The target here was a SET domain-containing protein from the Microgenomates group, and the starting binder was a nanobody, a single antibody domain that reaches its target mainly through three loops, CDR1 to CDR3. Every structure and every binding effect described below was computed, not measured. Residues are numbered sequentially along each chain.

Target sequence: MYLPIKIGLSPTLKIRGIIAVEDICKDQIIERCPILLIEVKQESLIKDTPLNNYIFEWNKEYIAIVLGYGSLYNHSYRPNARYAHNYQDKLTIFRAIKDIKKGEEIFVNYNYVPTSKAKLDLEISSLDKTYNTKRLGKVR
Starting binder sequence: QVQLQESGGGLVQPGGSLRLSCAASGSLDDLFYVGWYRQPPGKQREWVATISNVDRILYADSVKGRFAISRDNAKNTVYLQMNDLKPEDTAVYYCNAVKNGDLSWGQGTQVTVSS

Predicted complex (target, then binder):
């Protein structure tokens, strides 16, 4: 499967990020990521592990670990992409919401809605070279 | 594809209230998020509120505290309760939802806040 992206250094965040390796058009699918489901009642078992930093909401019964590069996109309040779950095929789909030039980093808003300004408690993990997002799992 | 139909718009005086409805053609459990957006006269469409399938709720700052989004799974309907309405809330209100990665929009319902 061909992907128009690579892992690289975020120019602005100085951590791992997802970088376009070619121009990506608005509305183009960037990646279809398979997922691993974890029952919500088992979330406490991963709370003190690095996995807690990569959790996505899925539905009321499950949380998800998004595979491929899906857990490595960094956050921006001015994103150039968004994600959405496909429940039928058990995928998380990343899609451009504006044109993205080769060499640009791809960002999503961790609040899902691209224009949301809702405050996030983000920490950068030196171990993973990515945002520490474990606080997103506190949806309740 | 999910079909969405808004209703509940109308003319209301400043300080008044309206409740908008977004009826989905299928189960709300099959939808990733349902969102409300609005397009004021002569302006671009802007985000208002979103509710997820885990009941995570987000609001735009301009409506926080005045609007409330909710859902009724039995009726496959998402609501936007709009209180303390102001002239700047005048817009066509749209709902949208994502099903299987595909975004769908409703046709819109007009809200006019005028004395």
């Amino acid at each position: 499967m061909y992907l128009p992206i690579k892992i690289g250094l975020s120019p602005t965040l100085k951590i791992r990020g997802i970088i376009a390796v070619e121009d990506i058009c608005k509305d183009q699918i960037i990646e279809r990521c398979p997922i691993l489901l974890i029952e919500v009642k088992q979330e406490s078992l991963i709370k003190d592990t690095p996995l807690n930093n990569y959790i996505f909401e899925w539905n009321k019964e499950y949380i998800a670990i998004v595979l491929g590069y899906g857990s490595l996109y960094n956050h921006s309040y001015r994103p150039n992409a968004r994600y959405a779950h496909n429940y039928q095929d058990k995928l998380t789909i990343f899609r451009a919401i504006k044109d993205i030039k080769k060499g640009e980093e791809i960002f999503v808003n961790y609040n899902y809605v691209p224009t949301s300004k809702a405050k996030l408690d983000l920490e950068i993990s030196s171990l993973d070279k990515t945002y520490n997002t474990k606080r997103l799992g506190k949806v309740r | 594809q999910v079909q969405l139909q808004e209703s509940g718009g109308g003319l209301v005086q400043p300080g008044g209230s309206l409740r908008l409805s977004c009826a989905a053609s299928g189960s709300l459990d099959d939808l990733f998020y349902v969102g409300w957006y609005r397009q004021p006269p002569g302006k671009q469409r802007e985000w208002v509120a979103t509710i997820s399938n885990v009941d995570r709720i987000l609001y735009a700052d301009s409506v926080k505290g005045r609007f409330a989004i909710s859902r009724d799974n039995a009726k496959n309907t998402v609501y936007l309760q709009m209180n303390d309405l102001k002239p700047e809330d005048t817009a066509v209100y749209y709902c949208n939802a994502v099903k299987n990665g595909d975004l769908s929009w409703g046709q819109g319902t007009q809200v006019t806040v005028s004395s």

In its modelled pose, the starting nanobody sat across strands and loops of the target. From CDR1, F32 lay against Y83, A84, H85, Y87 and Y112, and Y33 also met Y112. In CDR2, T50 touched V113, L58 touched N111, and N53 hydrogen-bonded to Y87 and the backbone of W58. Two salt bridges flanked these contacts: binder D55 with target K60, and binder R56 with target E57. In CDR3, V98 met A84 and N100 hydrogen-bonded to Q88. The framework residue W47 rested on V113 and S116.

Scoring T50S suggested far better predicted binding to the target, and this variant became the current lead. T50 had only touched V113. S50 instead met Y112, hydrogen-bonding to it through both side chain and backbone, while neighboring S52 added a backbone hydrogen bond to the same tyrosine. Both residues carry a hydroxyl, so the likelier advantage was serine's smaller size, which may have let the loop settle closer to Y112.

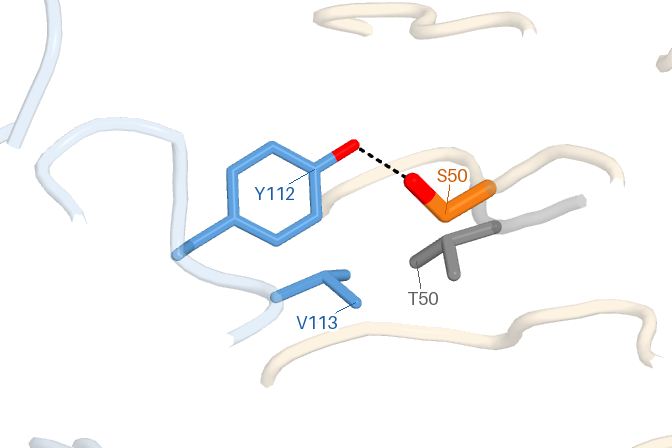
Close-up of T50S, with the old side chain in gray, the new one in orange, and target residues Y112 and V113 in blue. Dashes in these pictures mark polar contacts in a single prediction; some don't hold up in repeat predictions, and the text doesn't count them.

The next variant carried S52R, also in CDR2, and was predicted to underperform the current lead by a wide margin, so S52 stayed. R52 gained a salt bridge with E57 and side-chain hydrogen bonds to the backbones of Y110 and R140. Yet the whole binder shifted, and F32 lost Y83 and A84. Arginine's bulk probably forced that shift, at a cost its new bonds did not repay.

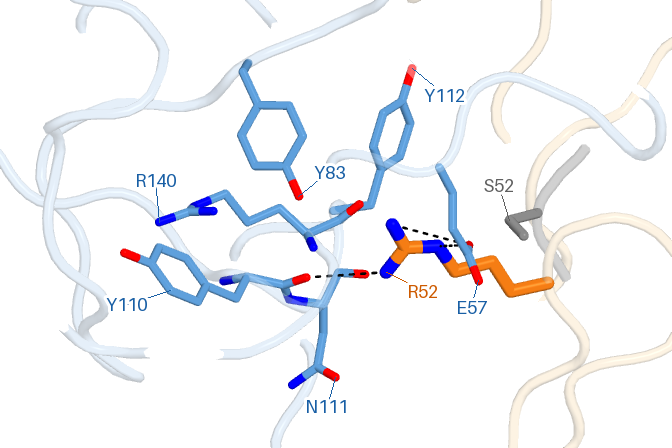
Close-up of S52R, with target residues E57, Y83, Y110, N111, Y112 and R140.

Predicted affinity following G101A, in CDR3, turned out higher, and the mutation was carried forward. G101 had made only marginal contact with the target, whereas A101 rested on I93. The added methyl group plausibly supplied a small nonpolar contact. Binder R71 also no longer sat close to the like-charged K60.

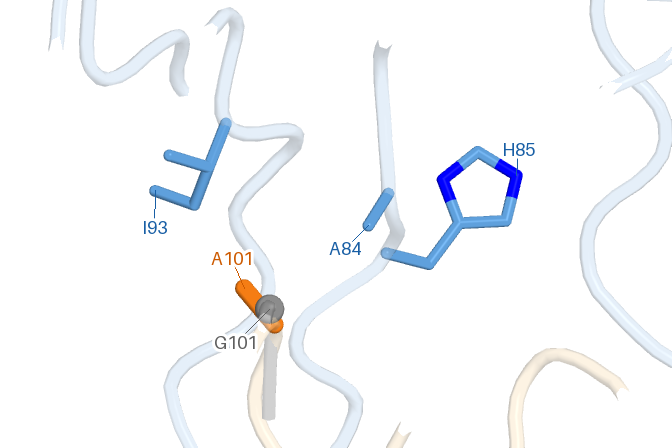
Close-up of G101A, with target residues A84, H85 and I93.

Following N100Q, the target was predicted to be bound about as well as by the current lead, which was kept. N100 touched N86 and hydrogen-bonded to Q88. Q100 did both and also packed against Q88. The two side chains share an amide group, which probably explains why the exchange mattered so little.

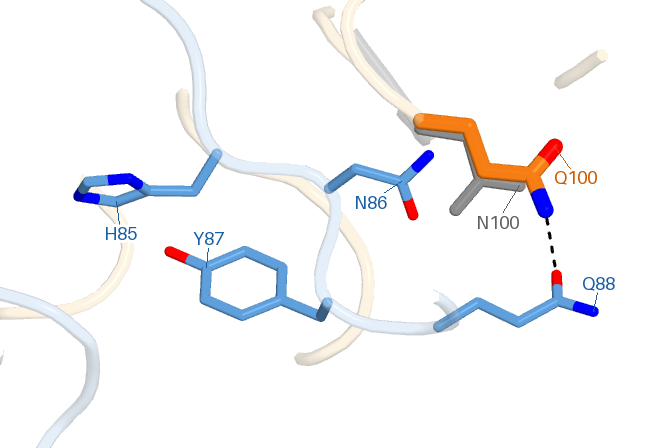
Close-up of N100Q, with target residues H85, N86, Y87 and Q88.

Scoring F32Y suggested poorer predicted binding, and F32 was retained. Y32 kept the contacts with Y83, A84, H85 and Y112 and gained a hydrogen bond to Y83. The only listed loss was N53's packing against Y87. These contacts do not explain the decline.

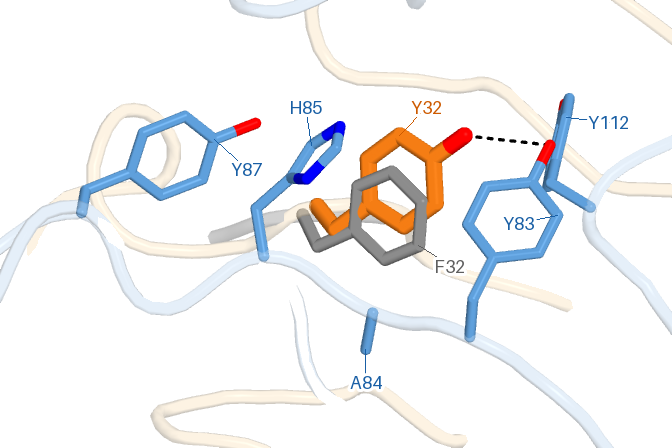
Close-up of F32Y, with target residues Y83, A84, H85, Y87 and Y112.

The variant carrying L58P, at the end of CDR2, was predicted to underperform the current lead, and L58 stayed. In the lead, L58 lay against N111, Y112 and V113; P58 kept only Y112. The smaller side chain probably covered too little of this partly nonpolar patch.

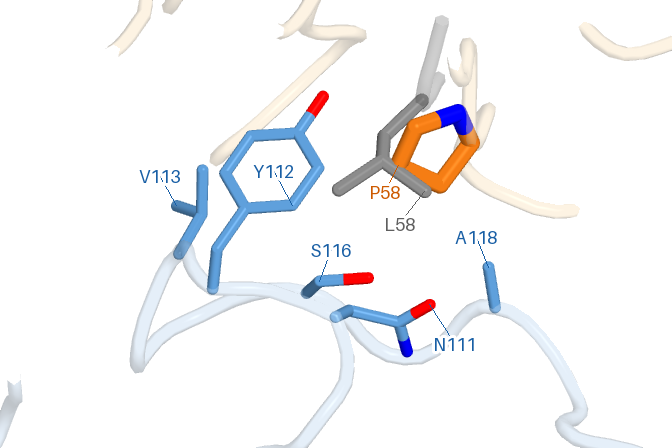
Close-up of L58P, with target residues N111, Y112, V113, S116 and A118.

Predicted affinity following Y33D turned out far lower, so the mutation was dropped. Y33 had hydrogen-bonded to R82 and packed against Y112 and V113. D33 kept only Y112, and nearby F32 lost Y83 and A84. Although an acid might have paired with R82, no such contact formed. The loss of the aromatic ring is the likelier problem.

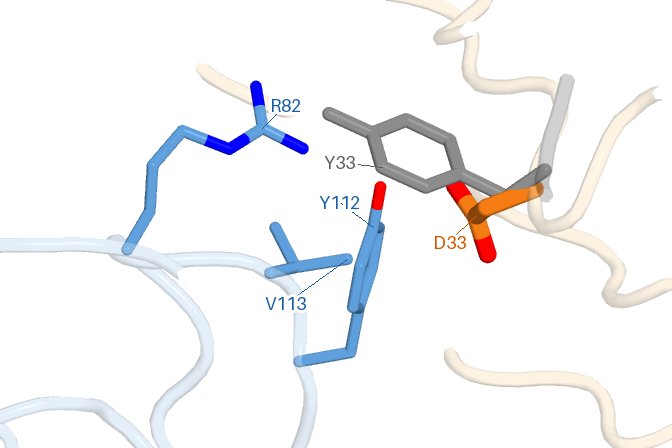
Close-up of Y33D, with target residues R82, Y112 and V113.

Following R56W, the target was predicted to be bound far worse than by the current lead, and R56 remained. R56 had formed a salt bridge with E57, side-chain hydrogen bonds to the backbones of Y110 and V139, and a backbone hydrogen bond to Y112. W56 kept only a slight contact with E57. Tryptophan is large but uncharged, so it could not replace the salt bridge.

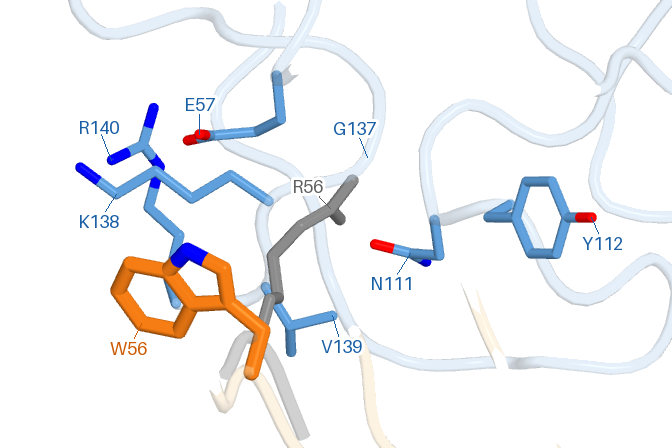
Close-up of R56W, with target residues E57, N111, Y112, G137, K138, V139 and R140.

Scoring F32L suggested far poorer predicted binding, and F32 was kept again. L32 still touched Y83 and A84 but lost H85 and Y112. Leucine is nonpolar like phenylalanine, but it lacks the flat aromatic ring, which probably matters beside a histidine and a tyrosine.

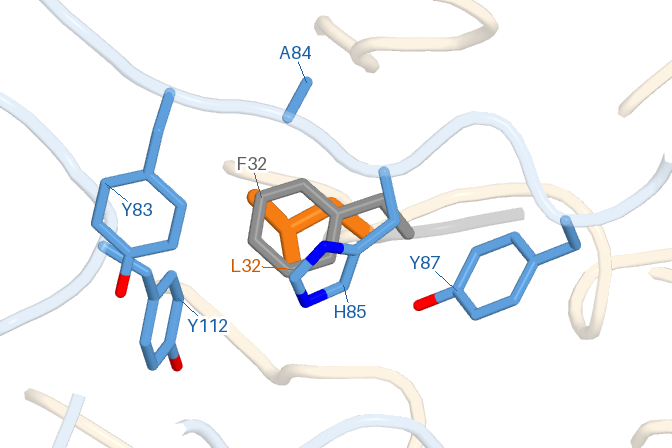
Close-up of F32L, with target residues Y83, A84, H85, Y87 and Y112.

The variant carrying L58F was predicted to fall far short of the current lead, which was left unchanged. F58 kept N111 and Y112 but exchanged V113 for A118. Around it, W47 lost V113 and S50 lost Y112. Phenylalanine was probably too bulky here, disturbing its neighbors.

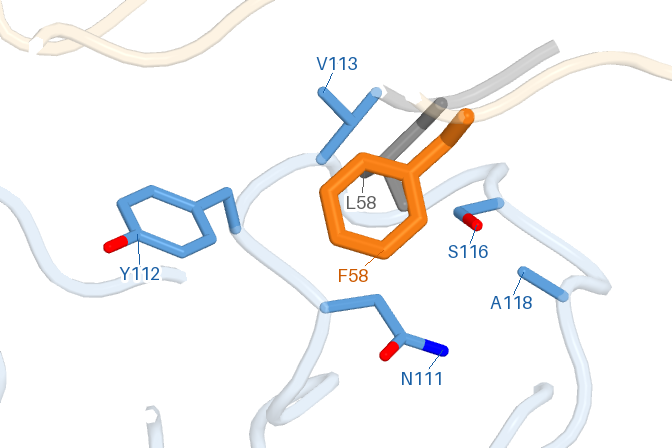
Close-up of L58F, with target residues N111, Y112, V113, S116 and A118.

Predicted affinity following the combined mutations I51L, D55Y, R56F and I57Y turned out far lower, and none was carried forward. The modelling did not settle on a binding position, so the new contacts cannot be read. The set removed both D55, paired with K60, and R56, paired with E57. Losing those charges may have contributed, but the four effects cannot be separated.

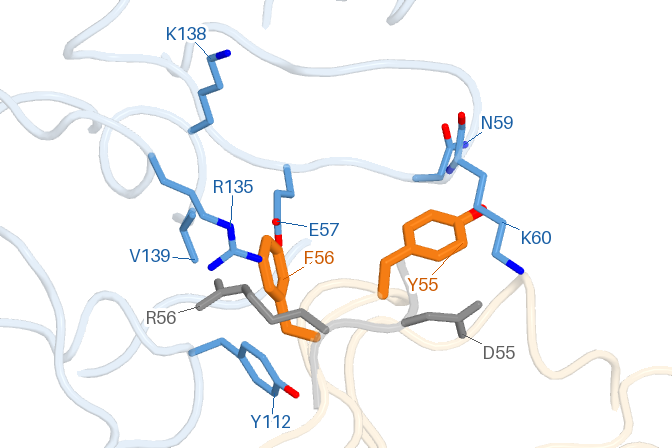
Close-up of R56F and D55Y, laid onto the earlier design's pose, with target residues E57, N59, K60, Y112, R135, K138 and V139.

Following S50K, the target was predicted to be bound far worse than by the current lead, and S50 stayed. K50 packed against V113 but lost S50's contacts with Y112, and S52 lost its backbone hydrogen bond there too. F32 also moved from Y83 and A84 toward E57. Lysine's length was probably a poor fit where a small residue had sat close to Y112.

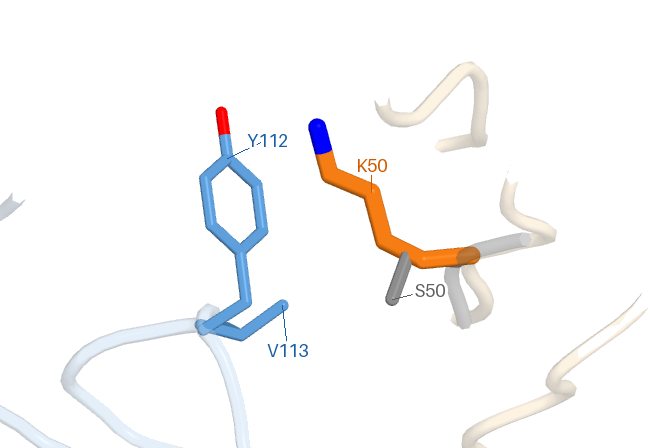
Close-up of S50K, with target residues Y112 and V113.

Scoring S50R, V54I, L58I and N100R together suggested far poorer predicted binding, so the current lead stood. Again no dependable binding position emerged. R50 put another long, positive side chain where lysine alone had done badly, which may be part of the reason. The shares of the other three mutations remain unknown.

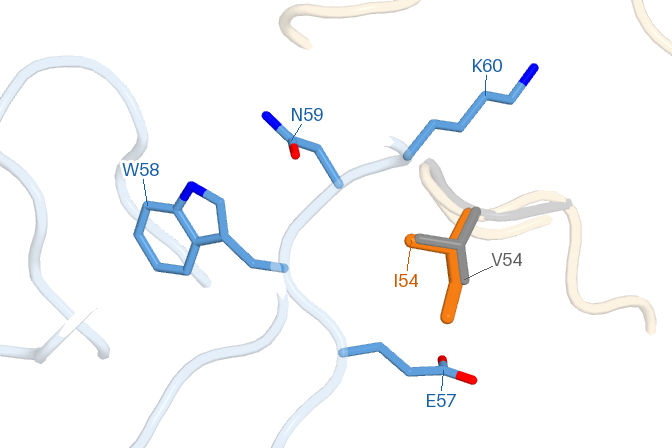
Close-up of V54I, laid onto the earlier design's pose, with target residues E57, W58, N59 and K60.

The variant carrying F32Y, Y33F, V98D and D102E was predicted to outperform the current lead, and it took over that role. Y32 now hydrogen-bonded to E57 and packed against E57, H85, Y87 and Y112. F33 kept Y112 but lost the hydrogen bond to R82. D98 formed a salt bridge with R82 and a hydrogen bond to Y112, while E102 lost D102's salt bridge with R95. S50 and S52 also gave up their hydrogen bonds to Y112. The new pairing of opposite charges at D98 is a plausible contributor, but no single mutation can be credited.

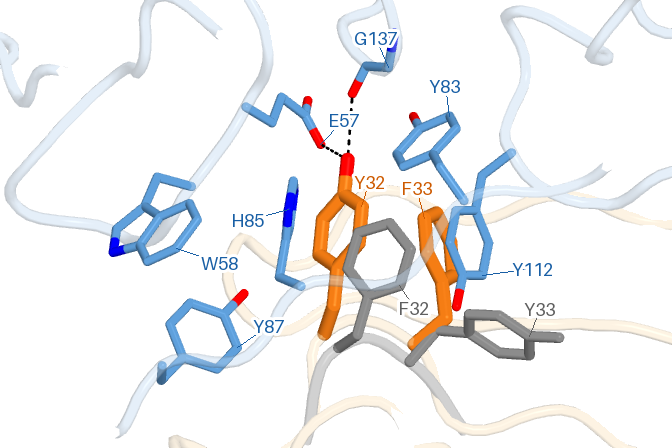
Close-up of F32Y and Y33F, with target residues E57, W58, Y83, H85, Y87, Y112 and G137.

Predicted affinity following N53V, in CDR2, turned out about the same, and N53 was kept. V53 still packed against N59 but lost the side-chain hydrogen bonds to Y87 and the backbone of W58. D55's salt bridge with K60 disappeared as well. N100 gained hydrogen bonds to the backbones of Y87 and Q88, which may have offset those losses.

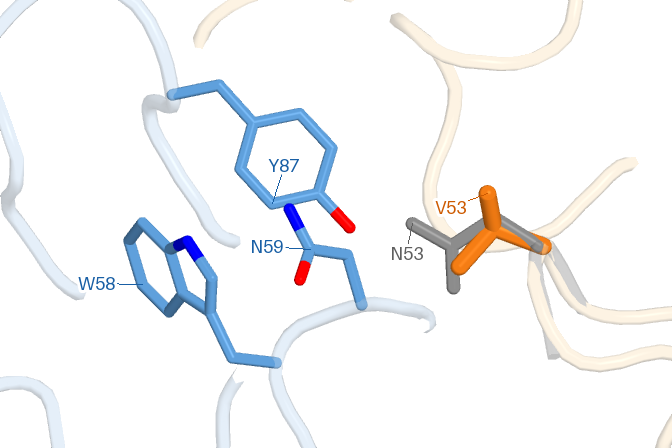
Close-up of N53V, with target residues W58, N59 and Y87.

Following S50D, N53D, D55E and R56F together, the target was predicted to be bound far worse than by the current lead, which was retained. The model gave no reliable placement for this variant. R56F removed the positive partner of E57, and that may have hurt, but the set does not isolate it.

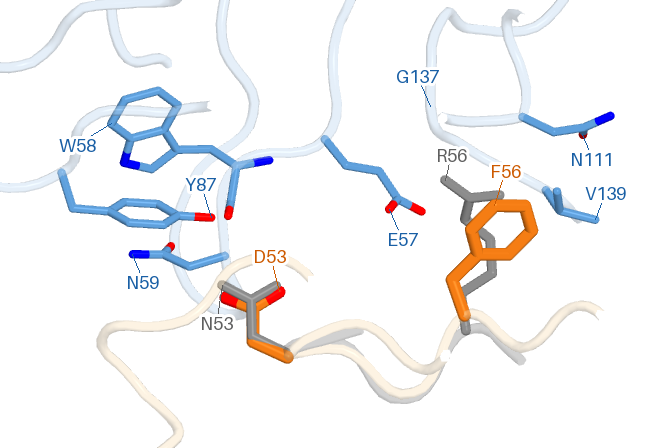
Close-up of R56F and N53D, laid onto the earlier design's pose, with target residues E57, W58, N59, Y87, N111, G137 and V139.

Scoring L31P, Y32F, F33Y and D98N together suggested far poorer predicted binding, and the current lead was left as it was. F32 lost the hydrogen bond to E57, though it kept its packing and added R140. Y33 still met Y112. N98 kept its hydrogen bond to Y112 but lost the salt bridge with R82, as expected for an uncharged side chain. That loss may have mattered, but the mutations were not tested separately.

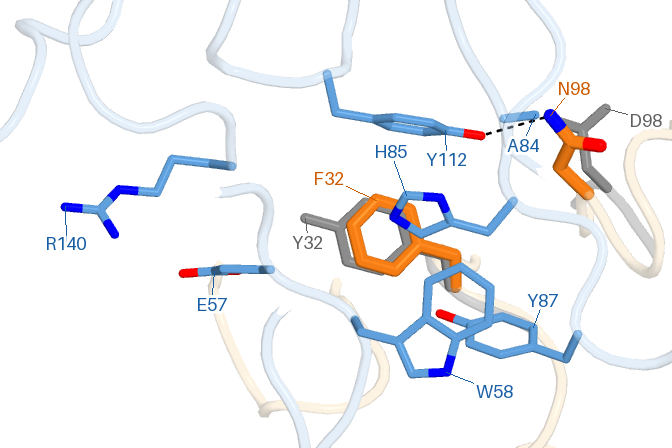
Close-up of Y32F and D98N, with target residues E57, W58, A84, H85, Y87, Y112 and R140.

The best design overall therefore carried T50S, G101A, F32Y, Y33F, V98D and D102E, and was predicted to bind far better than the starting nanobody.

Final binder sequence: QVQLQESGGGLVQPGGSLRLSCAASGSLDDLYFVGWYRQPPGKQREWVASISNVDRILYADSVKGRFAISRDNAKNTVYLQMNDLKPEDTAVYYCNADKNAELSWGQGTQVTVSS

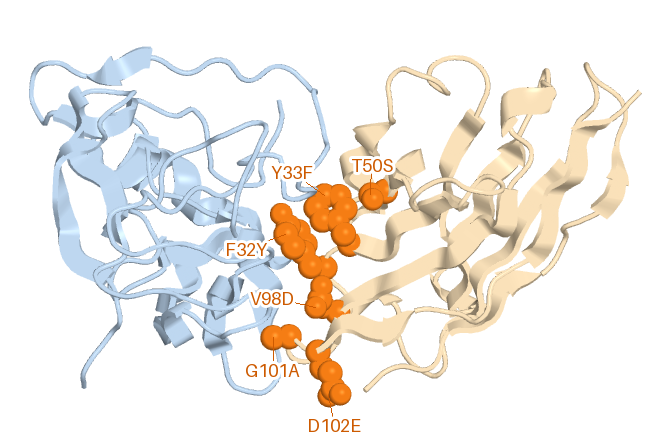
The whole final complex, with the target in pale blue, the binder in pale orange, and the side chains that differ from the start as orange spheres.

Taken together, the predictions favor a binder that meets this target with aromatic rings, well-placed charges and side chains of modest size. Positions 32 and 33 should stay aromatic, near H85 and Y112. Whether 32 is better as phenylalanine or tyrosine seems to depend on its surroundings, since F32Y looked worse alone but belonged to a successful combination. Position 56 favors arginine, opposite E57. An acid at 98 can pair with R82, though its own contribution was never isolated. D55 faces K60, but its importance is less certain: the salt bridge vanished in N53V with little predicted cost.

Size matters most in CDR2. Position 50 favors serine, with long, charged side chains best avoided, and S52 should not become arginine. Position 58 favors leucine over the smaller proline or the bulkier phenylalanine. In CDR3, alanine suits 101 better than glycine. Positions 53 and 100 are more forgiving, accepting valine and glutamine respectively with little predicted change. The broader lesson is that a new hydrogen bond or salt bridge is worth having only if the surrounding contacts survive it.